Target, a bacterial DUF4325 domain-containing protein: MKEMKLFSLTTSFAENKDLARDLRINEIAPALKNGKDVILDFEGVQAVTQSFIHALLSGLFREQGAVVLDKIKFKNCNENVKKIIEIVVDYMQESIS

Starting binder, a nanobody: QVQLQESGGGLVQAGGSLRLSCAASGIDLGLYYNAWYRQTPGKQRERIAIILMNGKLFYVDSVKGRFTISRDDAKNTMYLQMNSLIPEDTAVYYCNLKGIFVDGGHHFWGRGTQVTVSS

Computed backbone of the complex, before any changes:
Amino acid sequence: MKEMKLFSLTTSFAENKDLARDLRINEIAPALKNGKDVILDFEGVQAVTQSFIHALLSGLFREQGAVVLDKIKFKNCNENVKKIIEIVVDYMQESIS
Amino acid sequence: QVQLQESGGGLVQAGGSLRLSCAASGIDLGLYYNAWYRQTPGKQRERIAIILMNGKLFYVDSVKGRFTISRDDAKNTMYLQMNSLIPEDTAVYYCNLKGIFVDGGHHFWGRGTQVTVSS
């Protein structure tokens, strides 16, 4: 189990695609490759962009398949953040079928 | 509290049809990804059909055109219509609900129902 609190890196508005890519490459993908579940904690994050969430998740579903849906969880998301995450996760699911 | 109950499995001849049902209690299917998986002995479970949050349906190539996933919100039940069955479809079939938010619950599995397709 790997838990990451995003607020300390993003502050209240998560929009930096380079930060998202770095988190994916250096933290999320290695944890999944080692068979660990990943929790992304959005406490304090007021808003996200679709491009941030896309960069955070890009390629994981294509590389590891449908099992990624079982292994990544999102915590402490407000309703607007939840909607953006759902849109992007659906988009990623479409790319593997 | 949450229960998923599959039904509709059994023995069928090749070319036949079956309709699997997954009745949910204690949970609203509409708030989750709804999926069917199957597993043959010695292999990992594979996802064969899913209803996405936007309502779009996706299938693996091996069942596309033959199987149809659907949901009846009034009955809180999802279905898998399986047509043109072949012996390679023999497996235990599982319904599955997936949540991606920790505070909205986790993923849930049915106990499975056996489908056996004889030649």

The site combined a target strand carrying Lys73, Phe74 and Lys75 with helical surfaces bearing Leu69, Asp70 and the stretch from Lys82 to Glu94. The binder's CDR3 loop paired with the backbone of target Phe74, while CDR1, CDR2 and one framework residue gathered around target Asp90, Gln93 and Glu94. Numbering runs sequentially along each chain and follows no antibody scheme. All structures and binding outcomes were computed, not measured. Each design was made from, and compared with, the best one so far, called the reference.

When Val102Pro was applied, binding was predicted to weaken greatly. In CDR3, the valine had rested against target Lys73 and Lys75 and formed a backbone hydrogen bond with Phe74. Proline has no amide hydrogen to donate, which may have disrupted this pairing, but the mutant could not be placed reliably on the target.

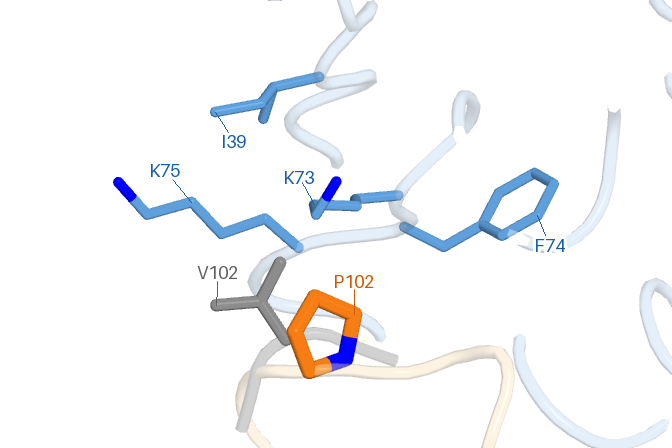
Val102Pro is shown near target Lys73, Phe74 and Lys75, with the old side chain gray, the new one orange and target residues blue. These views use one predicted model apiece and draw its polar contacts as dashes; some don't hold up in repeat predictions, and the text doesn't count them.

Owing to Phe101Tyr, the modelled complex strengthened. This CDR3 ring kept its contacts with target Phe74, Lys82 and Glu86, lost those with Cys77 and Ile85, and gained hydrogen bonds to Glu86 and the backbone of Lys82. The added hydroxyl probably suited a pocket that offered polar partners beside its hydrophobic surface. This design became the reference.

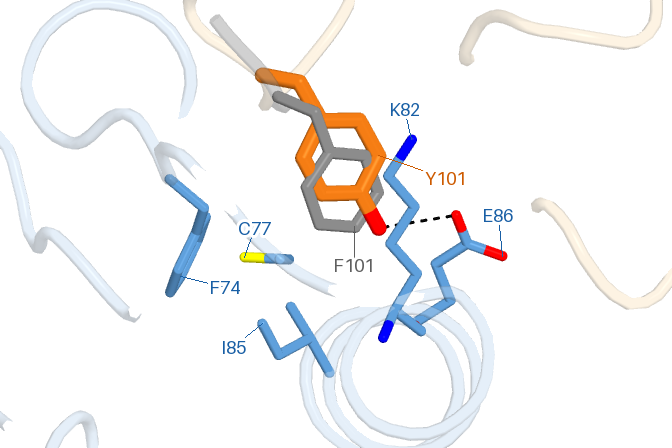
Phe101Tyr is shown among target Phe74, Lys82 and Glu86.

The next mutation was Lys98Leu, and the resulting design was predicted to bind about as tightly as the reference. Leucine preserved this CDR3 position's contact with target Leu69 but gave up the salt bridge to Asp70, suggesting that the charge pair contributed little overall. Lysine was retained.

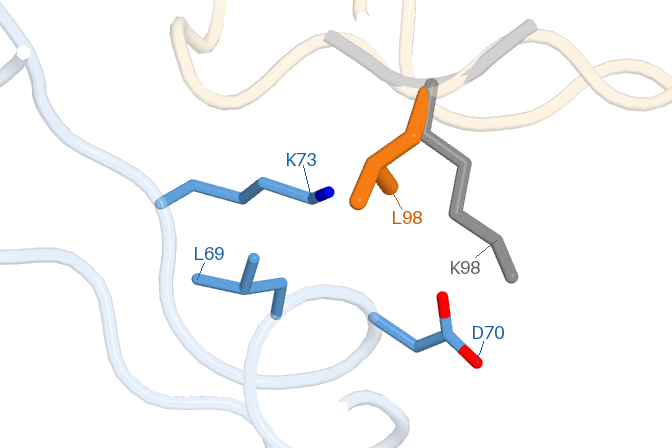
Lys98Leu is shown beside target Leu69, Asp70 and Lys73.

With Gly99Ser, the binder appeared in the model to hold the target more tightly. The CDR3 glycine had only grazed target Leu69 and Lys73, whereas serine made a backbone hydrogen bond to Lys73. Elsewhere, binder Asn54 and Ile100 gained packing and Tyr33 lost some. Serine is less flexible than glycine and may have steadied the loop. The mutation was carried forward.

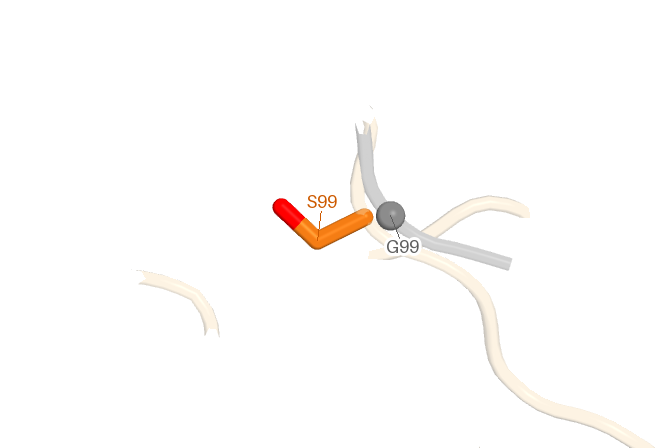
Gly99Ser is shown alone, with no target residue close enough to draw.

When Ser99Arg+His107Met was introduced, predicted binding fell sharply. In CDR3, arginine lost the serine's hydrogen bond to target Lys73 and brought a positive charge close to target Lys82. Methionine still lay against target Asp70 but lacked the histidine's hydrogen bond to Lys73. Either repulsion or the lost bonds could have been responsible, and neither mutation was tested alone.

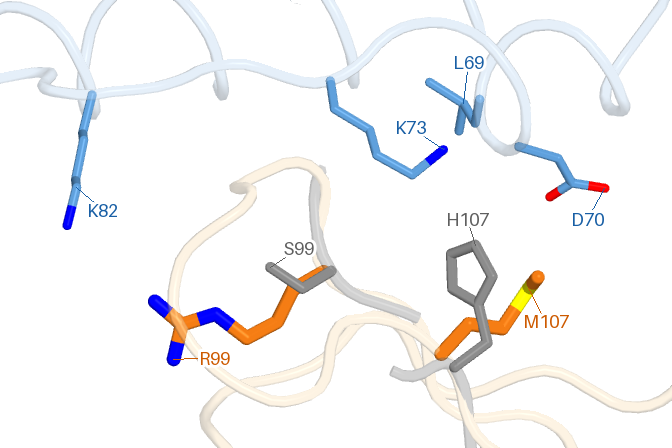
Ser99Arg+His107Met is shown with target Asp70, Lys73 and Lys82.

After Leu29Ile, the computed complex remained about as stable as before. Neither side chain made a lasting contact with the target from this CDR1 position, so moving a methyl branch presumably mattered little. The reference was unchanged.

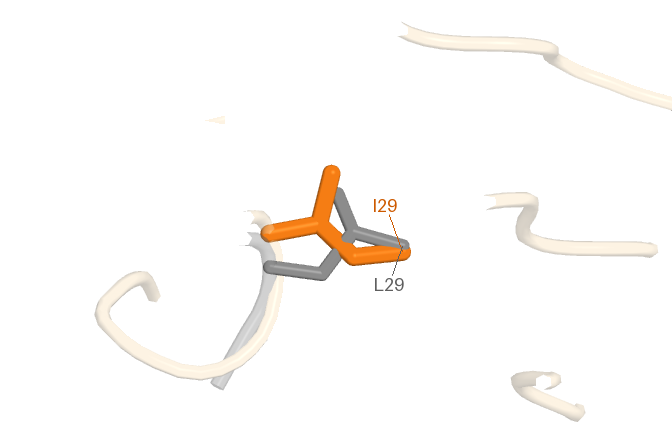
Leu29Ile is shown with no target residue near enough to include.

Leu52Met was evaluated next and gave a far looser predicted binder than the reference. Both residues packed against target Asp90 and Gln93 from CDR2, so the local contacts did not explain the loss. The longer side chain may have shifted the wider interface, since binder Arg47 lost its hydrogen bond to target Gln93, and binder Tyr33 and Lys98 lost packing.

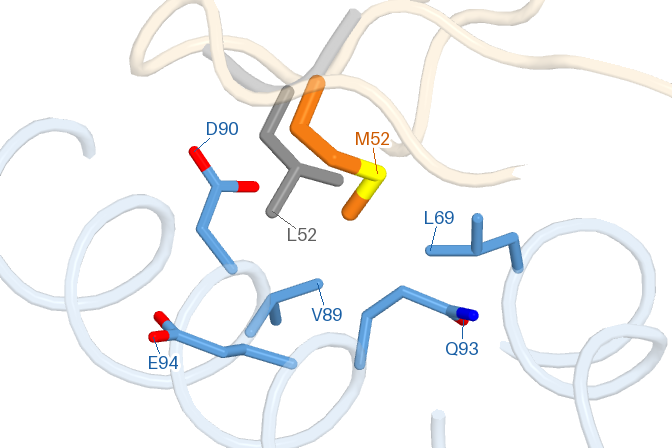
Leu52Met is shown against target Asp90, Gln93 and Glu94.

With Ile100Val, the binder was expected to hold the target about as tightly. The shorter CDR3 side chain no longer reached target Leu69, but the packing and backbone hydrogen bond with Phe74 survived. These seemed to be the contacts that mattered, and isoleucine stayed in the reference.

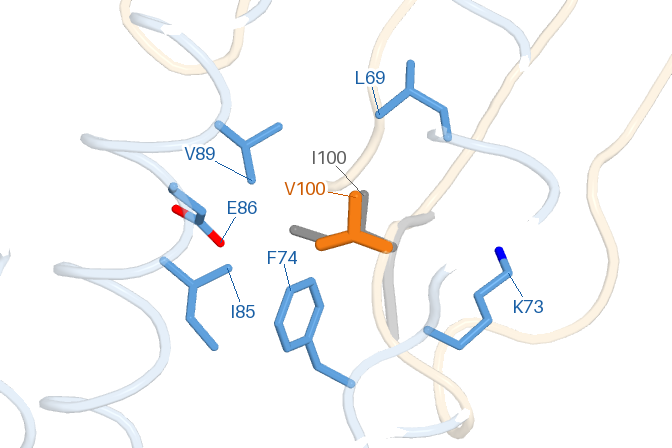
Ile100Val is shown near target Leu69, Phe74 and Val89.

When Val102Pro was applied again, now alongside Ser99 and Tyr101, binding was predicted to weaken. Proline touched target Lys73 and Lys75 but lost the valine's contact with Ile39 and its backbone hydrogen bond with Phe74. This supported the inference that the position needed a backbone amide hydrogen.

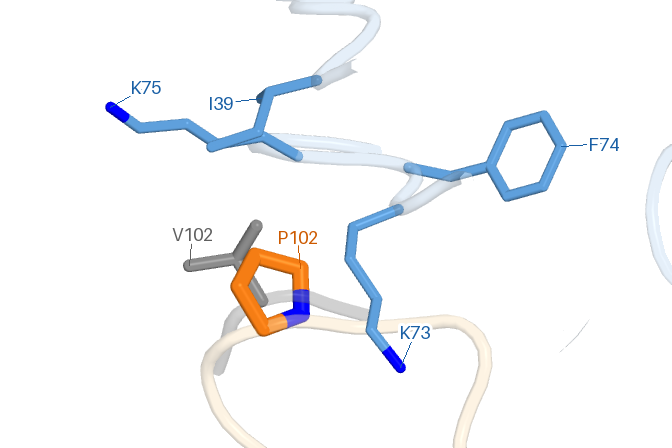
Val102Pro is shown beside target Ile39, Lys73, Phe74 and Lys75.

Owing to Tyr33Phe+Tyr101Trp, the modelled complex weakened. In CDR1, phenylalanine added contacts with target Val89 and Gln93 but lost the hydrogen bond to Asp90. Tryptophan likewise reached target Cys77 and Ile85 while losing the bonds to Lys82 and Glu86. Extra packing apparently did not repay the removal of the hydroxyls, although the cost could not be assigned to either mutation.

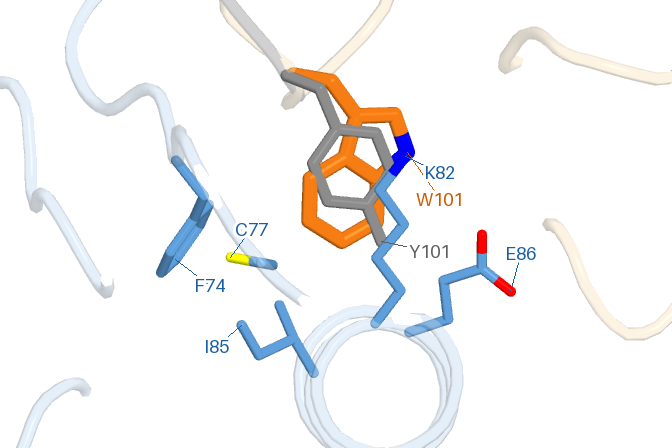
Tyr101Trp is shown among target Phe74, Cys77, Lys82, Ile85 and Glu86.

The next design carried Ile100Phe and was predicted to bind far more loosely than the reference. The ring kept the isoleucine's contacts, including the backbone bond with target Phe74, and also reached Ile85, Glu86 and Val89. These contacts did not account for the result, though a bulky ring may have crowded the space between the target's strand and helix.

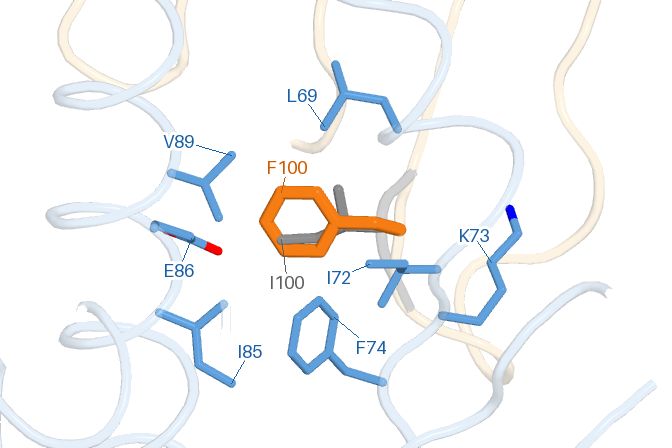
Ile100Phe is shown with target Phe74, Ile85, Glu86 and Val89.

With Phe58Leu+Asp103Glu, the binder appeared in the model to grip the target more tightly. In CDR2, phenylalanine had rested only on target Glu94, whereas leucine also met Gln93 and Ser97. In CDR3, aspartate had merely brushed target Lys82, whereas the longer glutamate lay against Lys75 and hydrogen-bonded to the backbone of Asn76. Better fit at either position could have explained the gain, and both mutations entered the reference.

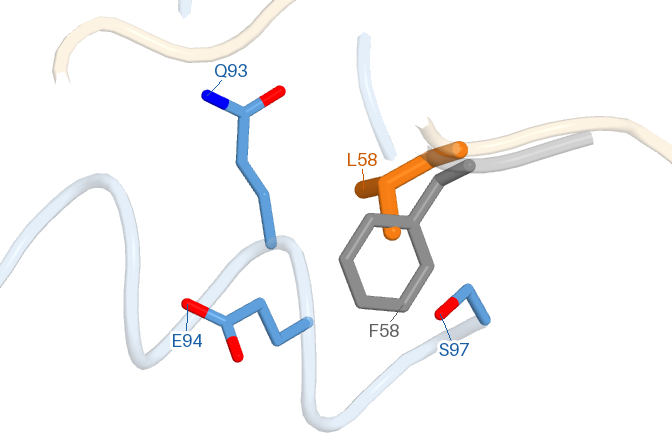
Phe58Leu is shown against target Gln93, Glu94 and Ser97.

When Tyr101Arg was introduced, predicted binding weakened greatly. Arginine formed salt bridges with target Glu79 and Glu86 but abandoned the tyrosine's contact with Phe74. Binder Ile100 and Val102 also lost their backbone bonds to that residue. The new charge pairs seemed to come at the expense of the loop's pairing with the strand.

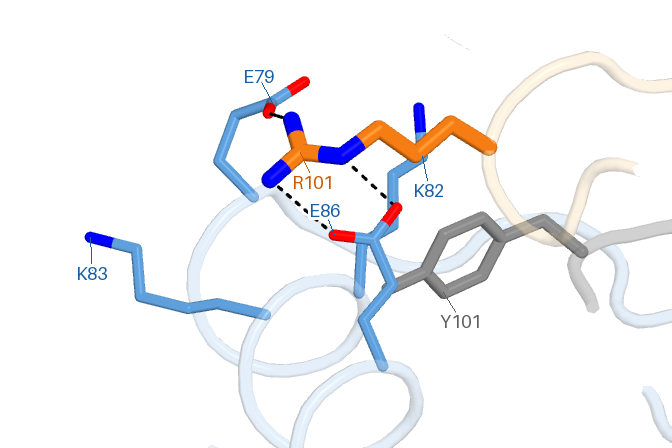
Tyr101Arg is shown near target Glu79, Lys82 and Glu86, with the old binder laid onto the new pose.

Owing to Tyr101Val, the computed complex lost strength. Valine touched target Phe74, Lys82 and Ile85 but made neither of the tyrosine's hydrogen bonds, and binder Val102 lost its packing and its backbone bond. A small hydrophobic residue was probably not enough to anchor the loop.

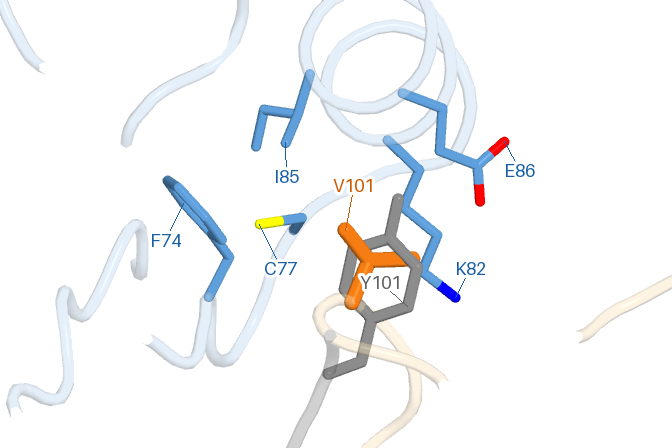
Tyr101Val is shown among target Phe74, Lys82 and Ile85.

Ile100Val was evaluated again in the updated reference, and predicted binding was about the same. Both residues packed against target Phe74 and paired with its backbone, so the extra methyl group again seemed dispensable. The mutation was not adopted.

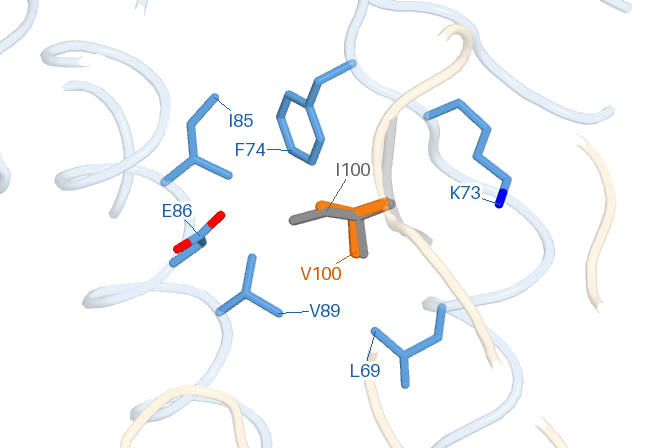
Ile100Val is shown beside target Leu69, Lys73 and Phe74.

With Tyr101Lys, the binder was expected to hold the target far less tightly. Lysine touched only target Lys82, losing the ring's contact with Phe74 and its hydrogen bonds, while binder His107 lost its bond to target Lys73. As with arginine, a flexible, positively charged chain seemed a poor substitute for the ring.

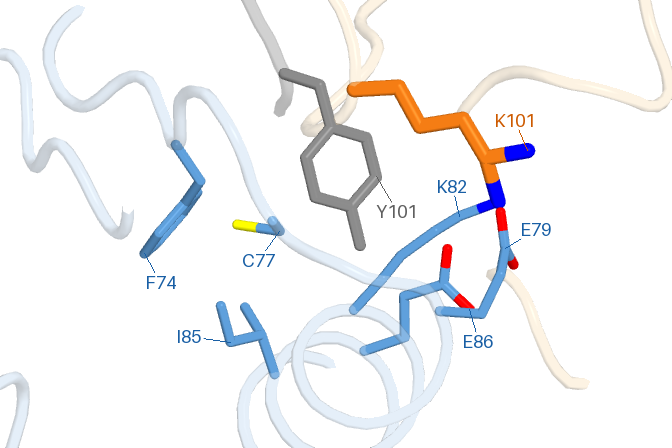
Tyr101Lys is shown near target Phe74, Lys82 and Glu86.

The best design overall carried Phe58Leu+Gly99Ser+Phe101Tyr+Asp103Glu. Its interface was modelled with confidence, and it was predicted to bind far more tightly than the starting nanobody.

Final sequence: QVQLQESGGGLVQAGGSLRLSCAASGIDLGLYYNAWYRQTPGKQRERIAIILMNGKLLYVDSVKGRFTISRDDAKNTMYLQMNSLIPEDTAVYYCNLKSIYVEGGHHFWGRGTQVTVSS

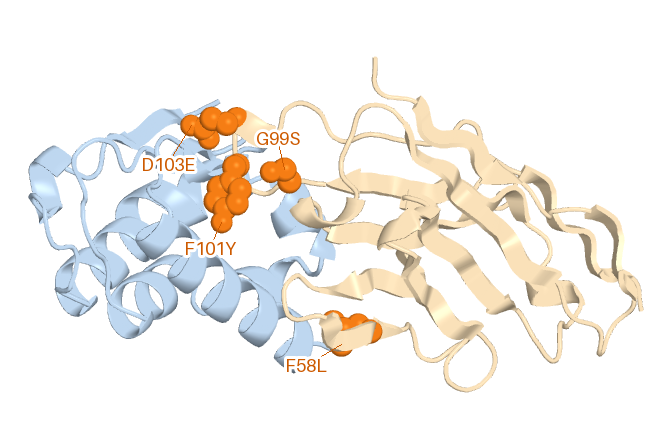
The final complex is shown with the target pale blue, the binder pale orange and the mutated side chains as orange spheres.

The predictions favored a binder whose CDR3 paired with the backbone of target Phe74 through positions 100 and 102, with isoleucine or valine at the first and valine at the second. Between them, tyrosine was the best residue tried at 101, combining aromatic packing with hydrogen bonds to target Lys82 and Glu86. Serine was preferred to glycine at 99, and Leu58 and Glu103 were favored as a pair. Binder Tyr33, Arg47, Asn54 and Lys56 supplied polar contacts to the target helix, and His107 to target Asp70 and Lys73, although their individual worth was not isolated.

The changes to avoid were proline at 102, phenylalanine at 100, methionine at 52, and valine or a positive charge at 101, along with the pairs Ser99Arg+His107Met and Tyr33Phe+Tyr101Trp. On this surface, the predictions generally favored well-placed hydrogen bonds and a close fit over added bulk.